# Nanobody mutations against an RNA polymerase sigma-70 region 2 domain-containing protein

Target, an RNA polymerase sigma-70 region 2 domain-containing protein from the FCB group (possibly a single domain of it): MDTVSRGVLLNLELHDAQLVSAVLAGDRSAYDVLRRRYKNLVYGVALSLIEGFDDAESAAQESFVQAYLTLDRLENPDRFGAWVNGICCNISRM

Starting nanobody, numbered sequentially along the chain: QVQLVESGGGLAQAGGSLRLSCAASGRTSDSYAMAWFRQPPGKEREFVAAGRWSRGRIYYADSVKGRFTISRDNAKNTVYLQMNSLKPEDTAVYYCAAFDVGRTDAGAVLTYWGQGTQVTVSS

Predicted structure:
Amino acid sequence: MDTVSRGVLLNLELHDAQLVSAVLAGDRSAYDVLRRRYKNLVYGVALSLIEGFDDAESAAQESFVQAYLTLDRLENPDRFGAWVNGICCNISRM
Amino acid sequence: QVQLVESGGGLAQAGGSLRLSCAASGRTSDSYAMAWFRQPPGKEREFVAAGRWSRGRIYYADSVKGRFTISRDNAKNTVYLQMNSLKPEDTAVYYCAAFDVGRTDAGAVLTYWGQGTQVTVSS
Repeated sequence: MDTVSRGVLLNLELHDAQLVSAVLAGDRSAYDVLRRRYKNLVYGVALSLIEGFDDAESAAQESFVQAYLTLDRLENPDRFGAWVNGICCNISRM
Repeated sequence: QVQLVESGGGLAQAGGSLRLSCAASGRTSDSYAMAWFRQPPGKEREFVAAGRWSRGRIYYADSVKGRFTISRDNAKNTVYLQMNSLKPEDTAVYYCAAFDVGRTDAGAVLTYWGQGTQVTVSS
């Protein structure tokens, strides 16, 4: 991981656990923050995996929907970004 | 296996209302979350609304908040999308989806898609 990517990930990890807790407590607007924070990263993952198959934007949107619906299953709330990327990878293989 | 059939689409005027239905057949349970997606003409499929009633989770796309409502009947086998204050931009094929959320780890869940129902909103 290069220095710029590491700095971004560290800042996101400092805030993610609070946002995840807020979403689980019923604050839907906190999820919009998480979605905005990670949308470009997840879209990039979808683009790298989808080759003339499905639209990467559609896969990214579905990933965030599934993540929201199953957010209580996230084991480490500091790892939301990696978790939703994993969901995107699985959707892209389907 | 779950099979999904959408109905209730059709032609509406701007400012009007429609209610879409999604009937599930086969095995349905509280372990399923339901969603609506739509595909506007010449565009990619986009998220509209989702619900996991066993957890009290309801989520809407920004473009439909305050205008659309997702709900479920008591038998838990039909999901509705009430669409109010319709706009020409709401014109799309609307798809119902079911997510098997009853057993999930940290990855994606099995998703079932309906065939879609056309909604057309004229100005």

All structures and binding outcomes here were computed from modelled interfaces, not measured.

## Step 1: p.Arg57Ile + p.Phe99Tyr + p.Val101Leu

These mutations gave a predicted gain over the starting design and were carried forward. In CDR2, Arg57 had formed a salt bridge with target Asp72 and a hydrogen bond to the backbone of target Leu69. Ile57 gave up both but kept a nonpolar contact with target Tyr68.

In CDR3, Tyr99 lay against target Gln66 and Leu69 as phenylalanine had, though no longer against Val65. Leu101 exchanged valine's contact with target Thr70 for a backbone hydrogen bond to target Arg73. No single mutation could be credited.

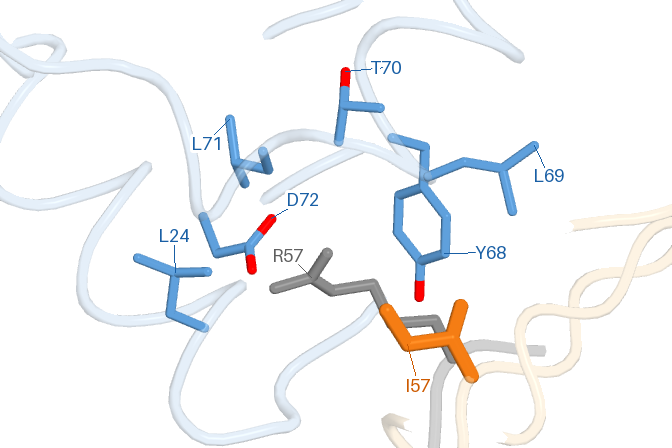
Binder p.Arg57Ile near target Tyr68, Leu69 and Asp72, with the old side chain gray, the new one orange and target residues blue. Here and below, any dashes link polar atoms that lie close in one sampled model; a bond that most other predictions lack is treated as absent in the text.

## Step 2: p.Arg103Pro

This variant was predicted to bind more tightly and became the best design so far. Arg103 in CDR3 had made no lasting contact, and Pro103 only grazed target Arg73. Nearby, however, binder Tyr99 gained a hydrogen bond to target Glu62 and Leu101 settled against target Thr70, while Ala106 lost a backbone bond to target Asn90. Proline restricts the backbone, so it may have steadied the loop in a useful shape.

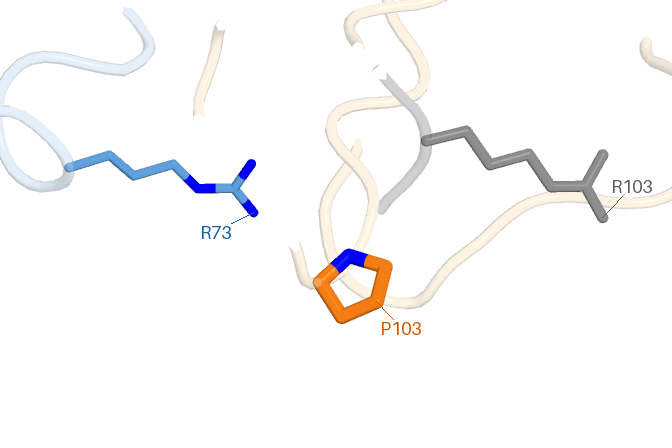
Binder p.Arg103Pro beside target Arg73, with the two designs superimposed.

## Step 3: p.Arg52Lys

The outcome was a large predicted loss, and the step 2 design was retained. Arg52 in CDR2 had rested on target Leu69, hydrogen-bonded to its backbone and paired with target Asp72. The lysine variant could not be placed reliably on the target. Positive charge alone was apparently insufficient, perhaps because lysine lacks arginine's broad, flat, hydrogen-bonding end.

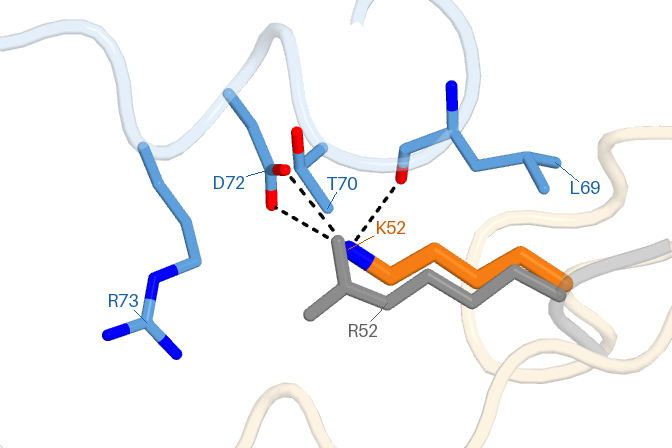
Binder p.Arg52Lys with target Leu69, Thr70, Asp72 and Arg73.

## Step 4: p.Arg55Tyr + p.Tyr99Ala

This pair made a much poorer predicted binder, with no dependable model of the complex, and was dropped. Tyrosine could not reproduce the salt bridge from CDR2 Arg55 to target Asp72. Alanine removed the ring that had covered target Glu62, Gln66 and Leu69, along with the hydroxyl bonded to Glu62. Either change could have been responsible.

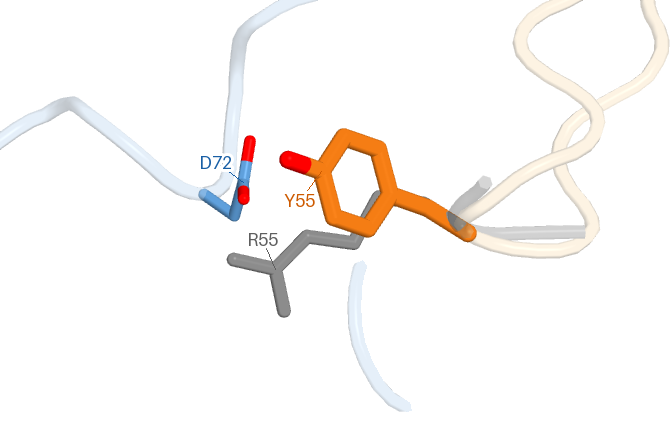
Binder p.Arg55Tyr near target Asp72, with the two designs superimposed.

## Step 5: p.Arg52Tyr + p.Gly102Arg

Predicted binding was about unchanged, so the step 2 design stayed. Tyr52 kept the contact with target Leu69 and, in place of arginine's polar bonds, formed a hydrogen bond to target Arg73, which had been an unfavorable neighbor for Arg52. In CDR3, Arg102 merely brushed that target arginine, to which Gly102 had made a backbone bond.

Elsewhere, binder Tyr99 lost target Glu62 and Thr111 lost its bond to target Gln66, while Trp113 reached Glu62 and Leu101 reached target Leu69. Tyrosine's flat, polar side chain may have partly substituted for Arg52, though the second mutation clouded the comparison.

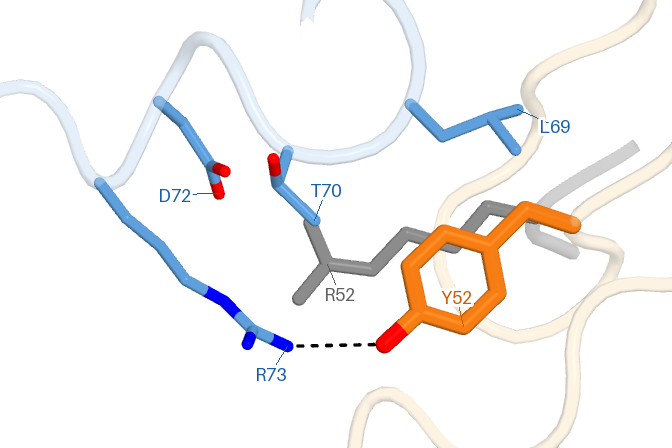
Binder p.Arg52Tyr among target Leu69, Thr70, Asp72 and Arg73.

## Step 6: p.Tyr59Asp + p.Leu101Ser + p.Thr111Leu

The triple mutant was predicted to bind far more weakly and was discarded. Tyr59 in CDR2 had lain against target Tyr31 and Tyr68, Leu101 against target Thr70, and Thr111 in CDR3 had hydrogen-bonded to target Gln66. No trustworthy arrangement emerged afterwards. Shrinking two packing residues to small polar ones probably cost contact surface, and leucine could not replace threonine's hydroxyl.

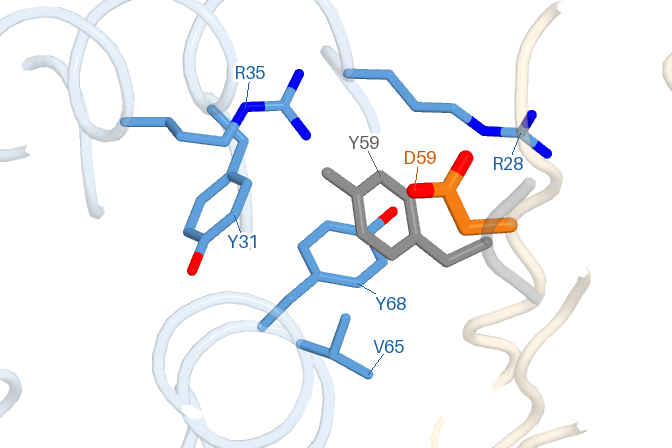
Binder p.Tyr59Asp near target Arg28, Tyr31, Arg35 and Tyr68.

## Step 7: p.Tyr99Arg + p.Gly102Ser + p.Thr104Val

A large predicted loss ruled out this CDR3 combination. Arginine might have paired with target Glu62, but it replaced the Tyr99 ring that also lay on target Gln66 and Leu69. Gly102 had bonded to target Arg73 through its backbone, and Thr104 had only skimmed that residue. The variant's position on the target was too uncertain to separate these effects.

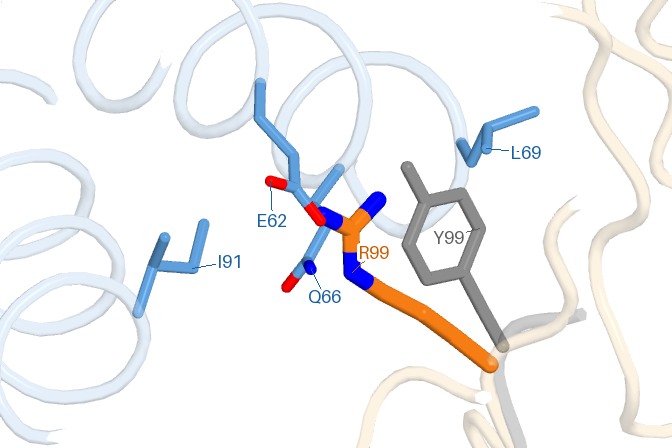
Binder p.Tyr99Arg with target Glu62, Gln66 and Leu69, shown with the two designs superimposed.

## Step 8: p.Tyr59Asp

On its own, this mutation made a far poorer predicted binder and was not kept. Asp59 formed a salt bridge with target Arg28 and still touched target Tyr68, but the contact with target Tyr31 disappeared. Binder Tyr99 also lost its hold on target Glu62. The new charge pair evidently did not compensate for the aromatic ring, and this mutation could account for much of the loss in step 6.

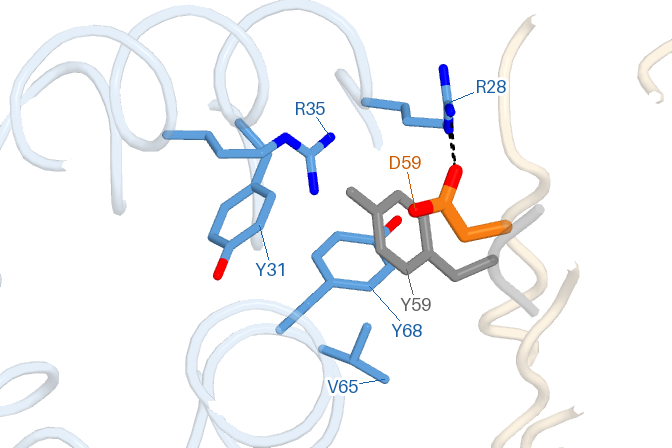
Binder p.Tyr59Asp among target Arg28, Tyr31, Val65 and Tyr68.

## Step 9: p.Arg52Leu + p.Tyr99Phe

Predicted binding fell sharply, and the step 2 design stood. Leucine could offer target Leu69 a nonpolar surface but none of Arg52's polar bonds, while phenylalanine lacked the hydroxyl that had reached target Glu62. The complex had no well-defined structure. Since the starting design had docked with Phe99, position 52 was the likelier cause, though this was not isolated.

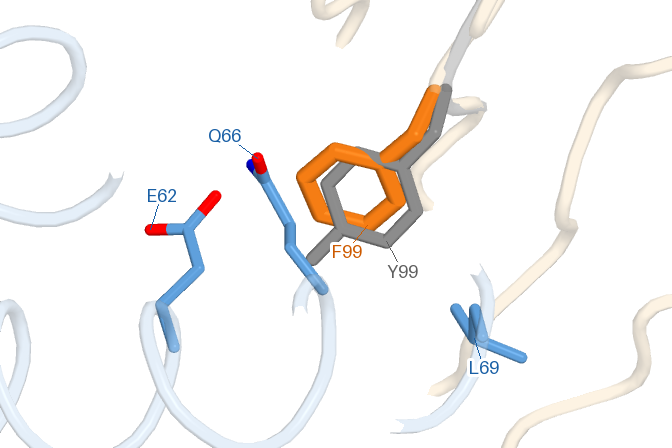
Binder p.Tyr99Phe near target Glu62, Gln66 and Leu69, with the two designs superimposed.

## Step 10: p.Arg52Gly + p.Tyr59Trp

These CDR2 mutations were predicted to weaken binding greatly and were set aside. Glycine removed the side chain that had engaged target Leu69 and Asp72, while tryptophan put a larger ring where Tyr59 had met target Tyr31 and Tyr68. No credible binding geometry was found. Losing Arg52 could have been enough, so tryptophan's own effect remained unknown.

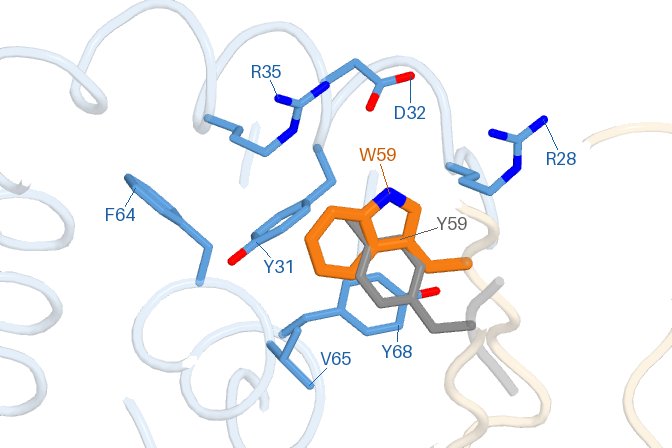
Binder p.Tyr59Trp near target Tyr31, Arg35, Val65 and Tyr68.

## Step 11: p.Gly102Thr + p.Thr111Tyr

This variant was a much poorer predicted binder and was also left behind. Gly102 had made a backbone bond to target Arg73, and Thr111 a hydrogen bond to target Gln66, but the new contacts could not be established. Both bonds had vanished in step 5 with little net effect, so the added bulk, including threonine's branching next to the backbone, may have mattered more.

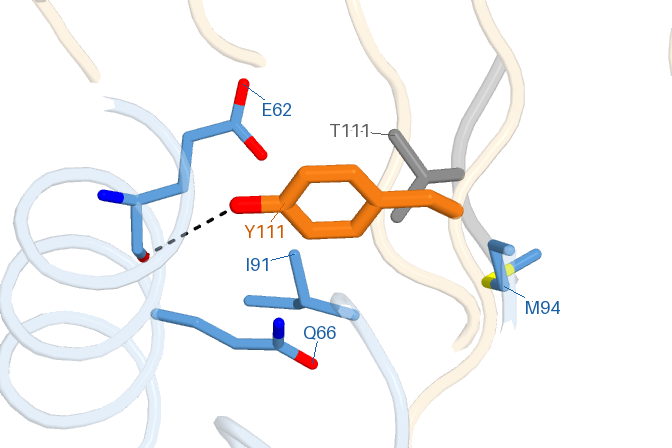
Binder p.Thr111Tyr near target Glu62, Gln66, Ile91 and Met94.

## Step 12: p.Arg52Ser + p.Tyr99Phe

The pair brought a large predicted loss and was rejected, with its placement on the target unresolved. Serine can form hydrogen bonds but was probably too short to span target Leu69 and Asp72 as Arg52 had. Phe99 again lacked a hydroxyl for target Glu62, so the same ambiguity applied as in step 9.

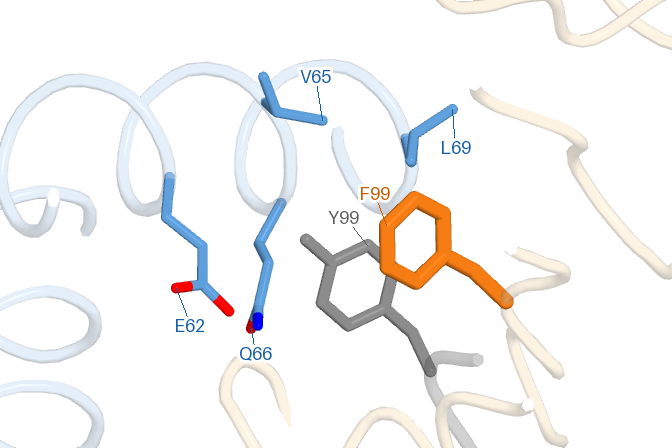
Binder p.Tyr99Phe with target Glu62, Val65, Gln66 and Leu69.

## Step 13: p.Tyr99Phe + p.Leu101Val + p.Thr104Val

This combination was predicted to bind much more weakly and was not adopted. It removed Tyr99's hydroxyl from target Glu62, shortened the side chain at target Thr70 and made Thr104 nonpolar beside target Arg73. No reliable complex resulted. Phe99 and Val101 had both been in the starting design, so the old contacts did not fully explain a loss this large.

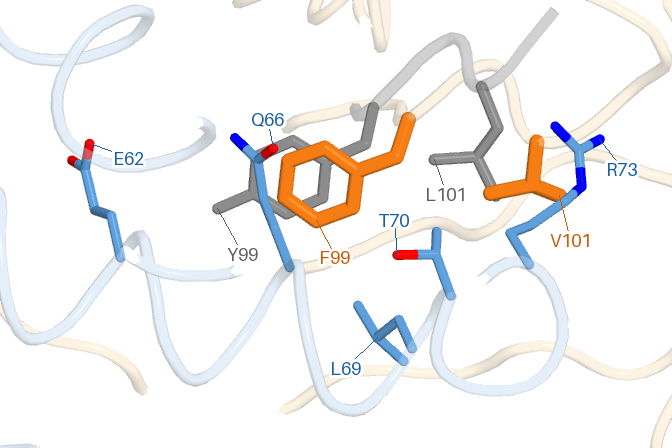
Binder p.Tyr99Phe + p.Leu101Val near target Glu62, Gln66, Leu69, Thr70 and Arg73.

## Step 14: p.Ile57Val + p.Leu101Asn + p.Ala106Pro

The result was a steep predicted loss, leaving the step 2 design as the best so far. Valine trimmed the side chain lying on target Tyr68 and Leu69, and asparagine made the contact at target Thr70 polar. Ala106 had no regular partner, but proline could have distorted CDR3. Without a convincing model, the three effects could not be told apart.

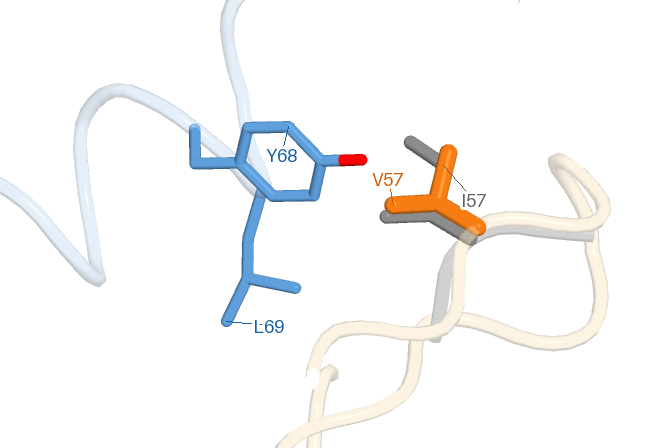
Binder p.Ile57Val beside target Tyr68 and Leu69.

## Step 15: p.Ser31Tyr + p.Arg52Ser + p.Tyr59Ser

This variant was a far poorer predicted binder and went no further. Ser31 in CDR1 had been only marginally in touch with target Arg73. The CDR2 mutations stripped away the large side chains on target Leu69 and Asp72 and on target Tyr31 and Tyr68. That plausibly explained why no clear binding mode remained, given the losses in steps 3 and 8.

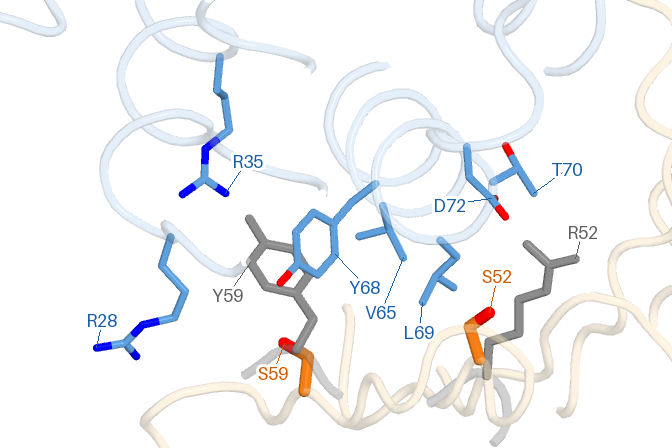
Binder p.Arg52Ser + p.Tyr59Ser near target Arg35, Tyr68, Leu69 and Asp72.

## Step 16: p.Leu101Phe + p.Val109Asn

These CDR3 mutations produced a predicted gain and were carried forward. Phe101 spread across target Gln66, Leu69 and Thr70, where leucine had lain only on Thr70, though its backbone bond to target Arg73 was lost. Asn109 left valine's contact with target Gln66 and only grazed target Met94.

The loop gained backbone hydrogen bonds from Asp105, Ala106 and Ala108 to target Trp83, Asn90 and Gln66, respectively. Binder Ala33 lost target Leu69, and Thr111 lost target Gln66. Wider aromatic coverage and a reseated loop could both have helped, but neither mutation was tried alone.

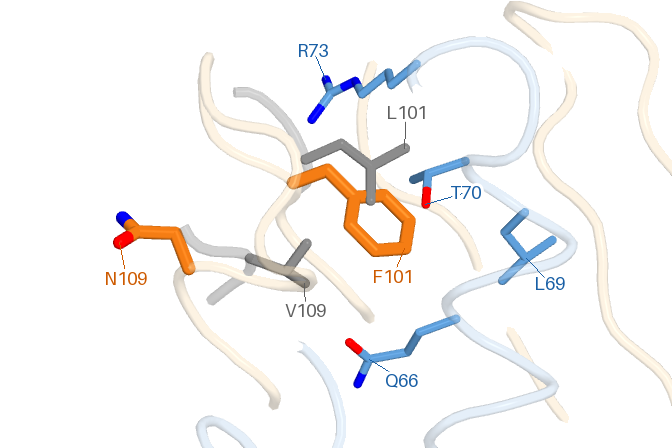
Binder p.Leu101Phe + p.Val109Asn with target Gln66, Leu69, Thr70 and Arg73.

## Step 17: p.Tyr59Ser + p.Gly102Ser

Compared with the step 16 design, this pair was predicted to bind far more weakly and was dropped. Tyr59 had been lying on target Tyr31 and Tyr68 and hydrogen-bonding to target Arg35, while Gly102 made its backbone bond to target Arg73. The variant could not be docked with any certainty. Losing the ring was a likely cause, as in step 8, although Ser102 may have contributed.

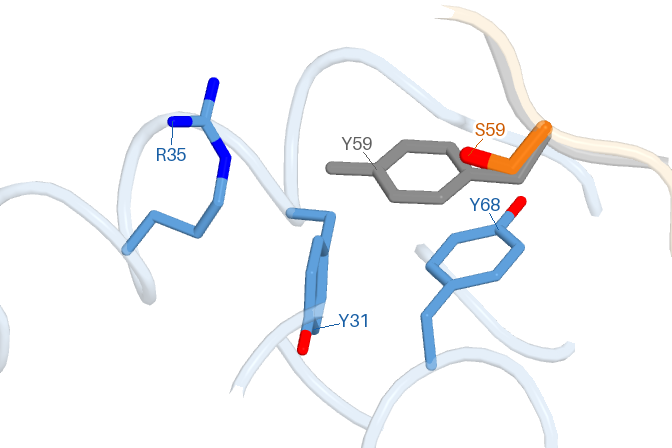
Binder p.Tyr59Ser near target Tyr31, Arg35 and Tyr68, with the two designs superimposed.

## What the predictions favored

The best design overall came from step 16 and carried p.Arg57Ile + p.Phe99Tyr + p.Val101Phe + p.Arg103Pro + p.Val109Asn. It was a far better predicted binder than the start, and its interface was modelled with confidence.

Final sequence: QVQLVESGGGLAQAGGSLRLSCAASGRTSDSYAMAWFRQPPGKEREFVAAGRWSRGIIYYADSVKGRFTISRDNAKNTVYLQMNSLKPEDTAVYYCAAYDFGPTDAGANLTYWGQGTQVTVSS

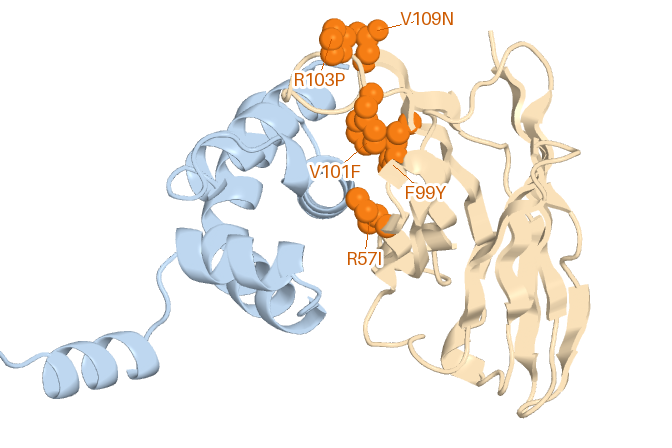
The final complex, with the target pale blue, the binder pale orange and side chains that differ from the start as orange spheres.

The predictions favored broad coverage of the target's helical surface from Glu62 to Arg73, especially Leu69. In CDR3, this meant aromatic rings: Tyr99 on target Gln66 and Leu69 with its hydroxyl at Glu62, and Phe101 extending to target Thr70. Proline was preferred to arginine at 103, in a loop whose backbone bonded to target Gln66, Arg73, Trp83 and Asn90.

In CDR2, the models favored Tyr59 against target Tyr31 and Tyr68, and a large, flat, hydrogen-bonding side chain at 52. Arginine served there, and tyrosine was tolerated alongside Arg102. The best design also had nonpolar Ile57 on target Tyr68 and Leu69, and positive Arg55 paired with target Asp72. Framework Phe37, Arg45 and Phe47 contacted target Ser58, Gln61, Glu62 and Val65 but were never varied.

The clearest changes to avoid were lysine at binder position 52 and aspartate at 59, each a large predicted loss by itself. Combinations that shrank the side chains at 52, 59, 99 or 101 also fared badly, though individual blame was uncertain. Keeping a charge or adding a salt bridge did not, in these predictions, make up for a side chain's shape.